The nanobody covered a patch of short helices and connecting loops on ejaculatory bulb-specific protein 3 from Anabrus simplex, a surface where hydrophobic side chains lay among charged and polar ones. All structures and outcomes here were computed rather than measured, so each statement about binding is a prediction drawn from a modeled interface.

The target sequence was: MSRTAVLCVVLAVLGLTSAEDKYTDKYDSIDLKGVLTNDRLRNLYVNCLLGTVTKCPEDVKALKSILPEALETNCAKCSEKQKQTMREIAVYLKKNHPADFEKLAEKYDPDGIYRARHPEI

The starting nanobody was: DVQLVESGGGLVQAGGSLGLSCAASGTLFIYADVGWYRQAPGKQREMVATSLIDGTTNYADSAKGRFTISRDNAKNTVYLQMNSLKPEDTAVYYCNYAALTNRDGSESYWGQGTQVTVSS

Predicted starting complex, target first:
């Protein structure tokens, strides 16, 4: 894996401008599904998103900052690649790491709004 | 292209202190376990201290209470503060970055080492 392959696909807020704001694409080159196939990296991401650890990489901090809005708005500010990535990650986690999925869903999609819109999850 | 550069080694009297640093070039170490290892003449390289990506630190028994590892991810730098040095701490000290990869893999990178000599 290249030194740059450990990048997050969903990105830091670049100090969003007014109407038509999109989330940053700074981390779009990250193979997030690949990252989640490393148990230790997945645990770091999950624990950072849940708030159970304080030492978090910058890409995870950025994801944490946008994730509630992205899930509530059906990723309205996402690029098409970011939308697809979010669906793929949700499917992957639910299938392969359901305990982690349930904890994240309870925190970030507590009313099930995103999951209702994406029955493939 | 990955390059690790250790610094801070040197000659010190027993009981003294040294601070080692290891600067990494590039952005490759966002997701790395980092560590300090040492090798005395005629001996195998041994772990001294590690700092894992989750914040866990580990120390060899010989280092506990005397050495402190820390990291500054913004500078891609790992440090080893060594206090109460003993002649048996004399060795070449190496930094190690183990970059985590997909499928539970890792890629290990090593510096060229810095000599620490502790005189009695």
């Amino acid at each position: 894996m290249s030194r740059t392959a450990v990048l997050c696909v969903v990105l830091a807020v670049l100090g969003l401008t007014s109407a038509e704001d999109k989330y940053t694409d700074k981390y779009d080159s990250i193979d997030l599904k690949g990252v989640l196939t490393n148990d230790r990296l997945r645990n770091l991401y999950v624990n950072c998103l849940l708030g159970t650890v304080t030492k978090c990489p910058e890409d995870v901090k950025a994801l944490k900052s946008i994730l509630p809005e992205a899930l509530e708005t059906n990723c309205a500010k996402c690029s098409e690649k970011q939308k697809q990535t979010m669906r793929e990650i949700a499917v992957y986690l639910k299938k392969n790491h359901p305990a982690d999925f349930e904890k994240l869903a309870e925190k970030y999609d507590p009313d099930g709004i995103y999951r209702a819109r994406h029955p493939e999850i | 292209d990955v390059q690790l550069v250790e610094s801070g080694g040197g000659l010190v009297q027993a009981g003294g202190s040294l601070g080692l640093s290891c600067a990494a070039s590039g952005t490759l170490f966002i997701y790395a376990d980092v560590g300090w290892y040492r090798q005395a003449p005629g001996k195998q390289r041994e772990m001294v201290a590690t700092s894992l990506i989750d914040g866990t630190t580990n120390y060899a028994d010989s280092a506990k209470g005397r050495f402190t590892i820390s990291r500054d991810n913004a500078k891609n730098t790992v440090y080893l503060q060594m206090n109460s040095l003993k002649p048996e701490d004399t060795a070449v000290y190496y930094c190690n970055y183990a970059a985590l990869t997909n499928r539970d893999g890792s890629e290990s990178y090593w510096g060229q080492g810095t000599q620490v000599t502790v005189s009695s």

Residues are numbered sequentially along each chain, without an antibody numbering scheme. The binder met the target through its three variable loops, CDR1, CDR2 and CDR3.

The first round made the replacement Y31H in CDR1. The binder's Tyr31 had rested against the target's Leu41, Tyr45, Pro57 and Asp59, hydrogen bonding to Tyr45 and Asp59. With Y31H, binding was predicted to be better, and the replacement was kept. Histidine preserved both hydrogen bonds and exchanged Pro57 for the target's Ile30, while the binder's own Ile30 gained a contact with the target's Tyr27. The smaller ring probably let the loop settle more comfortably.

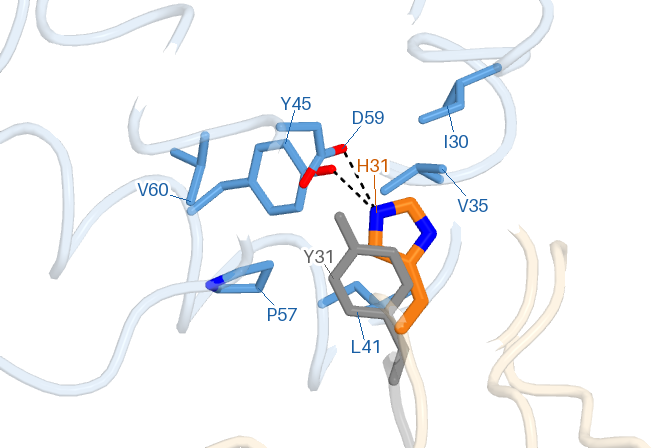
Y31H is shown with the old side chain in gray, the new one in orange, and target residues, including Leu41, Tyr45 and Asp59, in blue. The close-ups each come from a single predicted structure, whose polar contacts are dashed; the text counts only contacts that most of the models share.

Round two tried H31G, removing the ring that bonded to the target's Tyr45 and Asp59. The best design so far was predicted to remain much the better binder. No reliable bound arrangement emerged, probably because glycine could neither fill the site nor supply side-chain hydrogen bonds.

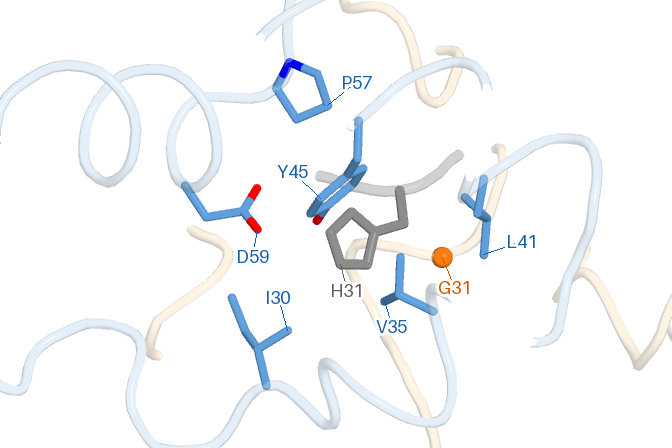
H31G is shown near the target's Ile30, Leu41, Tyr45 and Asp59.

Round three introduced L100Q/D104L in CDR3. Leu100 had packed against the target's Arg40 and Leu41, and Asp104 had hydrogen bonded to the backbone of the target's Asp39 despite their like charges. The pair gave a far worse predicted binder, with no dependable placement on the target. Lost hydrophobic packing, a lost hydrogen bond or both could have been responsible.

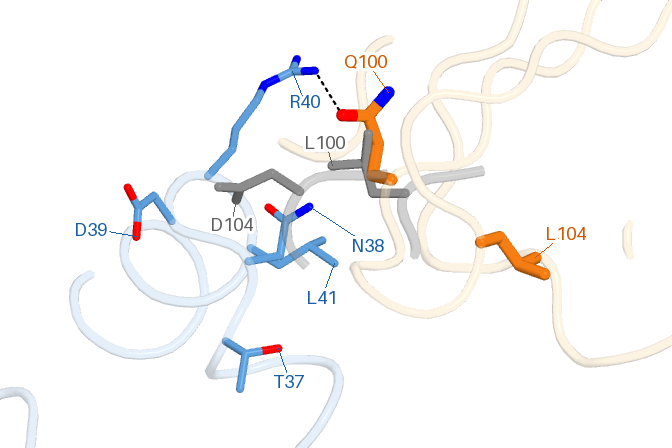
L100Q/D104L is shown beside the target's Asp39, Arg40 and Leu41.

Round four made D54T in CDR2, where Asp54 only grazed the target's Leu44. Judged against the best design so far, the variant's predicted hold was far looser, and its position on the target was uncertain. So faint a contact did not explain this, though aspartate may have helped shape the loop.

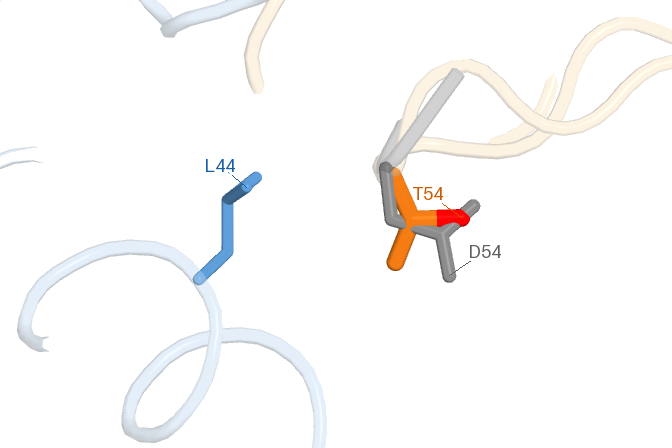
D54T is laid onto the earlier design's pose, near the target's Leu44.

Round five tested V34M at a CDR1 position with no steady target contact. Under this variant, interaction was predicted to be favored, and Met34 was carried forward. It made no steady contact either, but the binder's His31 now also reached the target's Val35. Methionine may have repacked the nanobody beneath the loop.

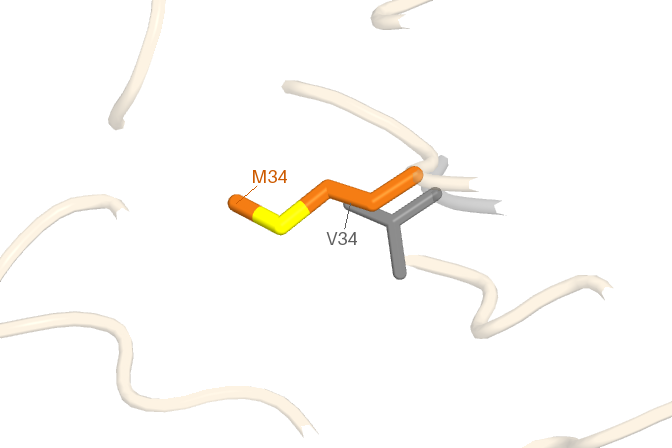
V34M is shown, with no target residue close enough to be drawn.

Round six made I30H in CDR1, where the binder's Ile30 lay against the target's Tyr27 and Asp59. With I30H, binding was expected to be far poorer. The variant found no convincing pose, suggesting that a flat, polar ring was a poor substitute for an aliphatic side chain here.

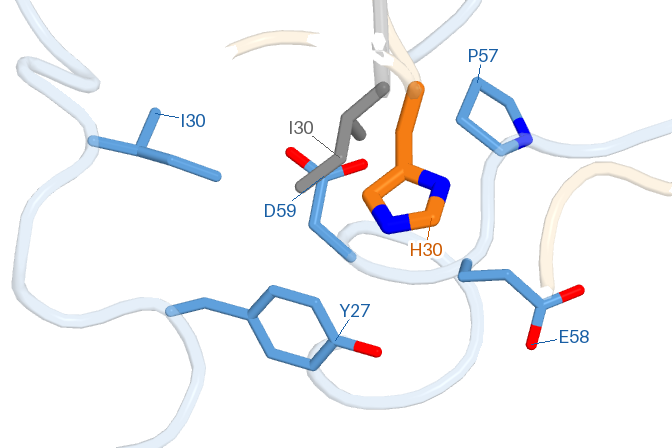
I30H is laid onto the earlier design's pose, near the target's Tyr27, Ile30 and Asp59.

Round seven combined H31Y/L52K. His31 had contacted the target's Ile30, Val35, Leu41, Tyr45 and Asp59, while Leu52 in CDR2 had brushed the target's Arg40. The best design so far was predicted to outperform this variant by a wide margin. Tyr31 reached Pro57 but lost Ile30 and Tyr45, Lys52 made no steady contact, and CDR3 lost hydrogen bonds to the target's Thr37 and Asp39. A larger ring or a positive charge near Arg40 might have shifted the binder, but this round could not separate the two.

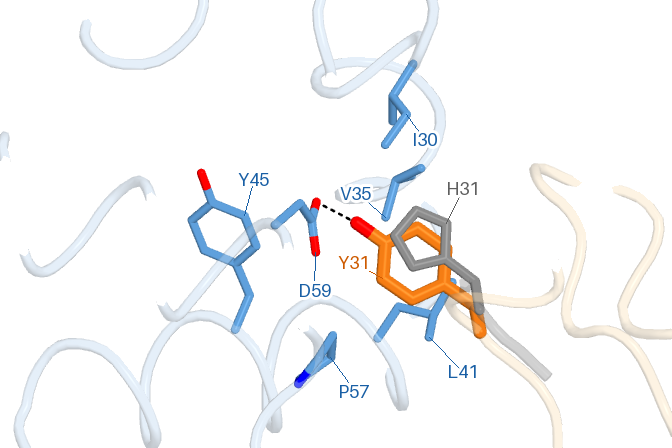
The H31Y replacement is shown with the target's Leu41, Tyr45, Pro57 and Asp59.

Round eight tried L100S, changing the CDR3 leucine that lay on the target's Arg40 and Leu41. The prediction was a much worse binder, without a trustworthy pose. Like the earlier glutamine, serine was polar, and it probably could not replace leucine's packing against Leu41 and the hydrocarbon stem of Arg40.

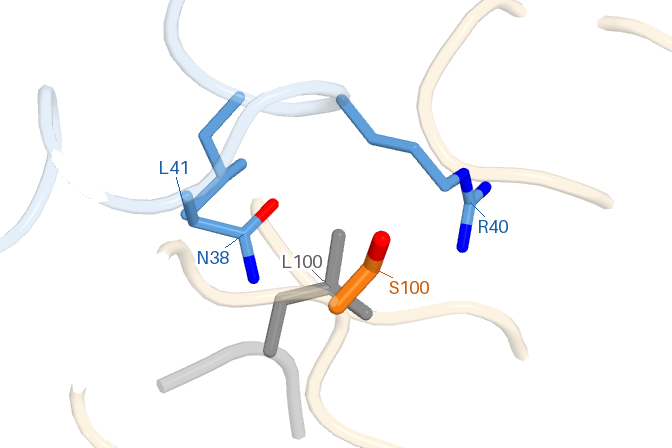
L100S is laid onto the earlier design's pose, beside the target's Asn38, Arg40 and Leu41.

Round nine made G105L in CDR3, where Gly105 formed a backbone hydrogen bond with the target's Asn38. The variant's computed hold was looser than that of the best design so far. Leu105 scarcely reached Asn38 and the binder's Asp104 lost its contact there, although the binder's Ala74 gained one with the target's Glu58. Glycine probably allowed a backbone conformation that leucine resisted.

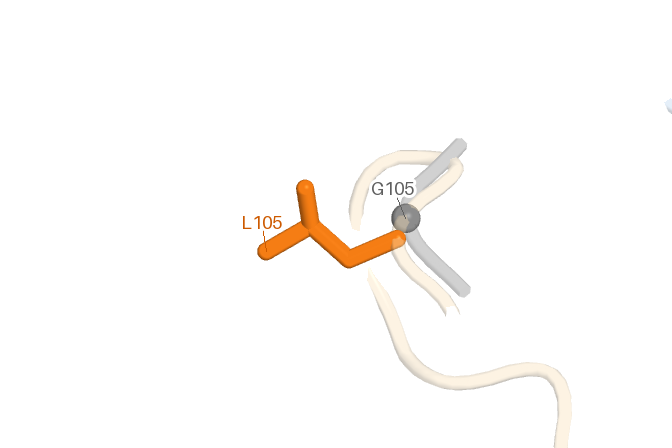
G105L is shown, with no target residue near enough to appear.

Round ten tested H31Y alone, replacing the histidine bonded to the target's Tyr45 and Asp59. Interaction was predicted to be disfavored. Tyrosine kept both hydrogen bonds but touched the target's Pro57 instead of its Ile30. This reversed the exchange of the first round and suggested that the ring's fit mattered beyond its bonds.

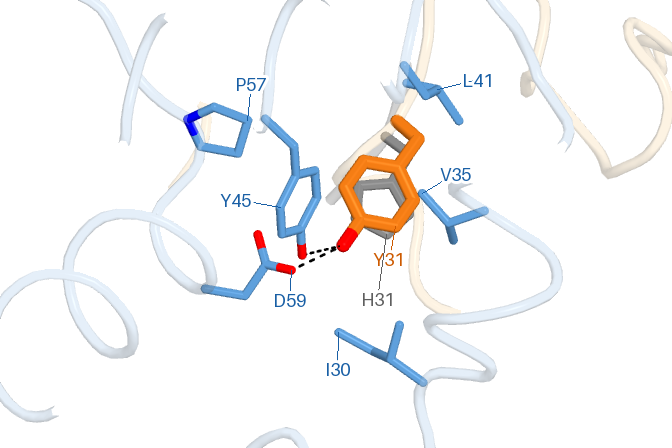
H31Y is shown among the target's Ile30, Tyr45, Pro57 and Asp59.

Round eleven introduced I30L/A99M. The binder's Ile30 had touched the target's Tyr27 and Asp59, while Ala99 in CDR3 had no steady partner on the target. With both replacements, binding was expected to be better, and both were kept. Leu30 retained the old contacts and added the target's Ile30, whereas Met99 made no steady contact. Leucine's shape may have suited this hydrophobic spot, but an indirect effect of methionine was also possible, and neither was tested alone.

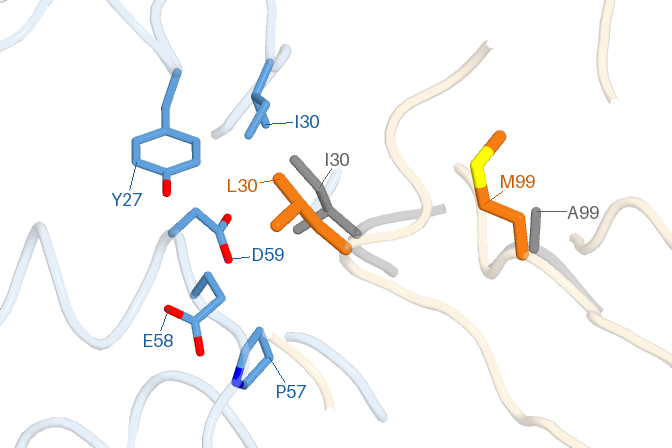
I30L/A99M is shown with the target's Tyr27, Ile30 and Asp59.

Round twelve made L30R, changing the leucine that lay against the target's Tyr27, Ile30 and Asp59. The best design so far was predicted to stay far ahead, and the variant could not be placed with confidence. Arginine might in principle have paired with Asp59, but the position appeared to need compact hydrophobic packing more.

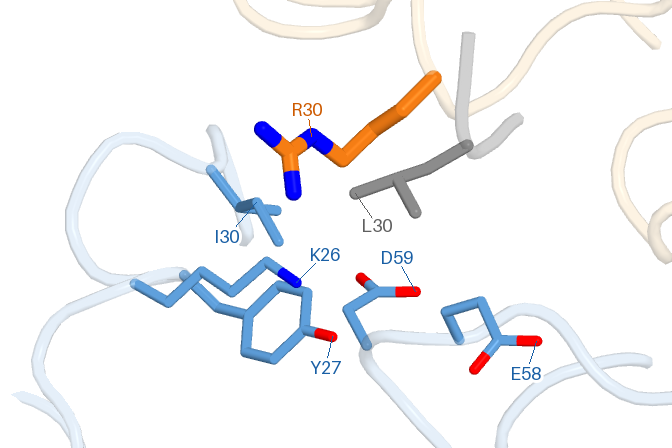
L30R is shown near the target's Lys26, Tyr27, Ile30 and Asp59.

Round thirteen paired L30N/D104H, altering Leu30's packing on the target's Tyr27, Ile30 and Asp59 and Asp104's bond to the target's Asp39 backbone. The result was a far worse predicted binder with no settled pose. Asparagine fitted the pattern of polar residues faring badly at position 30, but its effect could not be distinguished from that of His104.

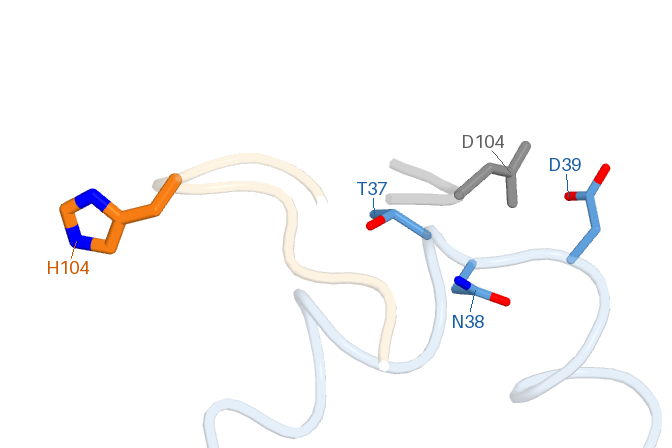
D104H is laid onto the earlier design's pose, near the target's Thr37, Asn38 and Asp39.

Round fourteen applied H31Y to the design now carrying Leu30 and Met99, in which His31 still bonded to the target's Tyr45 and Asp59. Against the best design so far, the variant's predicted hold was far looser. Tyrosine again kept those bonds and traded the target's Ile30 for Pro57. The contacts did not explain why the penalty exceeded that of round ten.

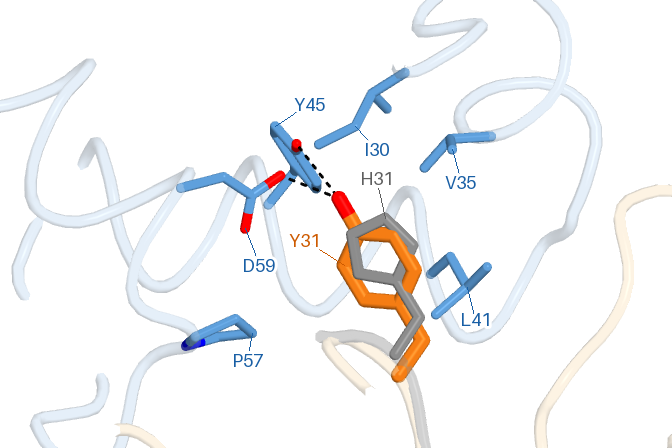
H31Y is shown with the target's Ile30, Val35, Tyr45, Pro57 and Asp59.

Round fifteen tried A98D in CDR3, where Ala98 had no lasting contact with the target. Interaction was predicted to be essentially unaffected, and Ala98 was retained. Aspartate also stayed clear of the target, which probably left its charge with little influence.

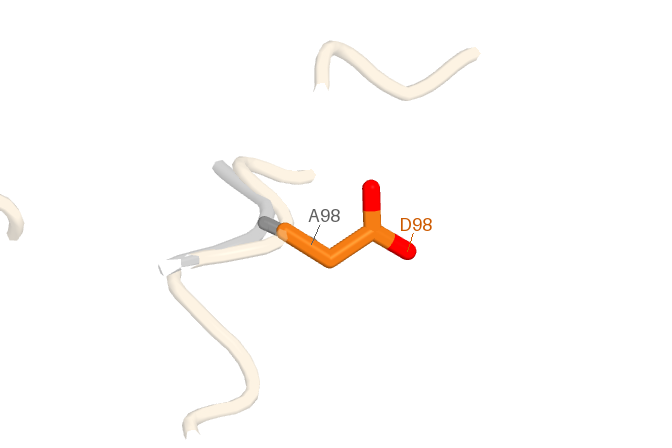
A98D is shown, with no target residue within drawing range.

Round sixteen made D104P, replacing the aspartate that touched the target's Asp39 and bonded to its backbone. With D104P, binding was expected to be poorer. Proline made no steady contact, the binder's Thr101 and Arg103 lost their backbone hydrogen bonds to the target's Asn38 and Thr37, and His31 lost the target's Val35. Any relief of charge repulsion was apparently outweighed by the lost bonds, perhaps because proline distorted the loop.

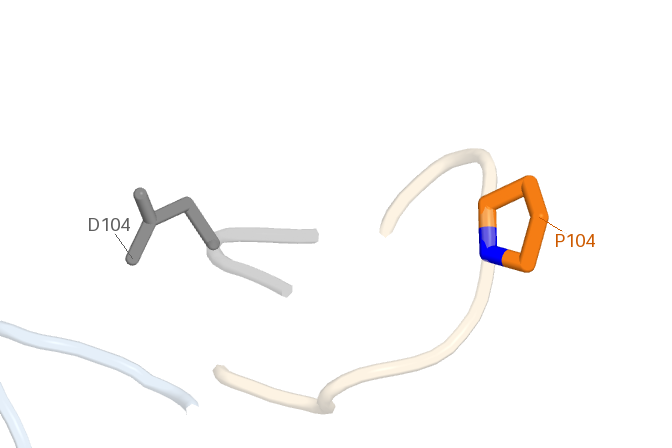
D104P is shown with the old binder laid onto the new pose and no target residue close enough to be drawn.

Round seventeen tested N102T in CDR3, where Asn102 rested on the target's Gly34. The best design so far was predicted to remain the better binder. Threonine touched the same glycine, so the contacts offered no explanation, although its branching next to the backbone may have suited the turn less well.

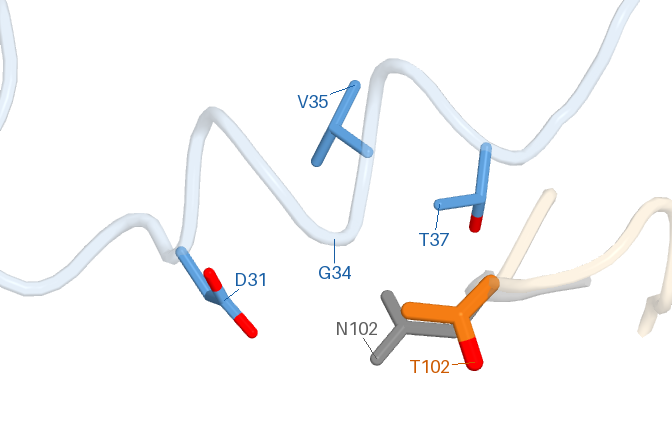
N102T is shown beside the target's Asp31, Gly34, Val35 and Thr37.

Round eighteen made D54V at the CDR2 aspartate that lightly touched the target's Leu44. It gave a much worse predicted binder, with no reliable pose. Valine and the earlier threonine were both uncharged and branched next to the backbone, so aspartate's charge or its influence on loop shape may have mattered.

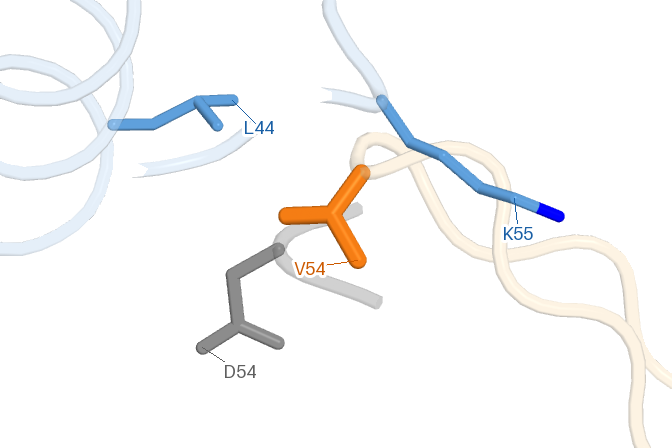
D54V is shown near the target's Leu44 and Lys55.

The best design overall came from round eleven and carried I30L/Y31H/V34M/A99M. It was predicted to bind far better than the starting nanobody, although its modeled interface was only moderately certain.

Its sequence was: DVQLVESGGGLVQAGGSLGLSCAASGTLFLHADMGWYRQAPGKQREMVATSLIDGTTNYADSAKGRFTISRDNAKNTVYLQMNSLKPEDTAVYYCNYAMLTNRDGSESYWGQGTQVTVSS

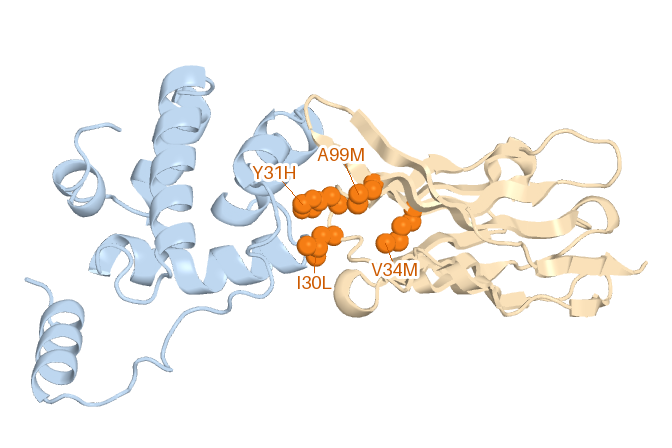
The whole final complex is shown with the target in pale blue, the binder in pale orange, and side chains that differ from the start as orange spheres.

Against this target, the predictions favored an aliphatic residue at binder position 30, covering the target's Tyr27 and Ile30, and histidine at 31, packing among the target's Ile30, Val35 and Leu41 while bonding to Tyr45 and Asp59. They also favored leucine at 100, against the target's Arg40 and Leu41, and a CDR3 that kept Asn102, Asp104 and Gly105 along the target's stretch from Gly34 to Asp39. Away from direct contact, methionine was preferred at 34, as was aspartate at 54 on the interface's edge, while the contribution of Met99 remained unresolved. The final model also included a salt bridge from the binder's Asp33 to Arg40, packing of its Ile53 on Leu44 and Pro57, and a hydrogen bond from its framework Asn73 to the Cys56 backbone, none of which was tested by replacement.

The predictions argued against polar or charged residues at binder position 30, polar ones at 100, glycine or tyrosine at 31, and threonine or valine at 54. They likewise disfavored threonine at 102, proline at 104 and leucine at 105, in the loop that held the target largely through backbone hydrogen bonds.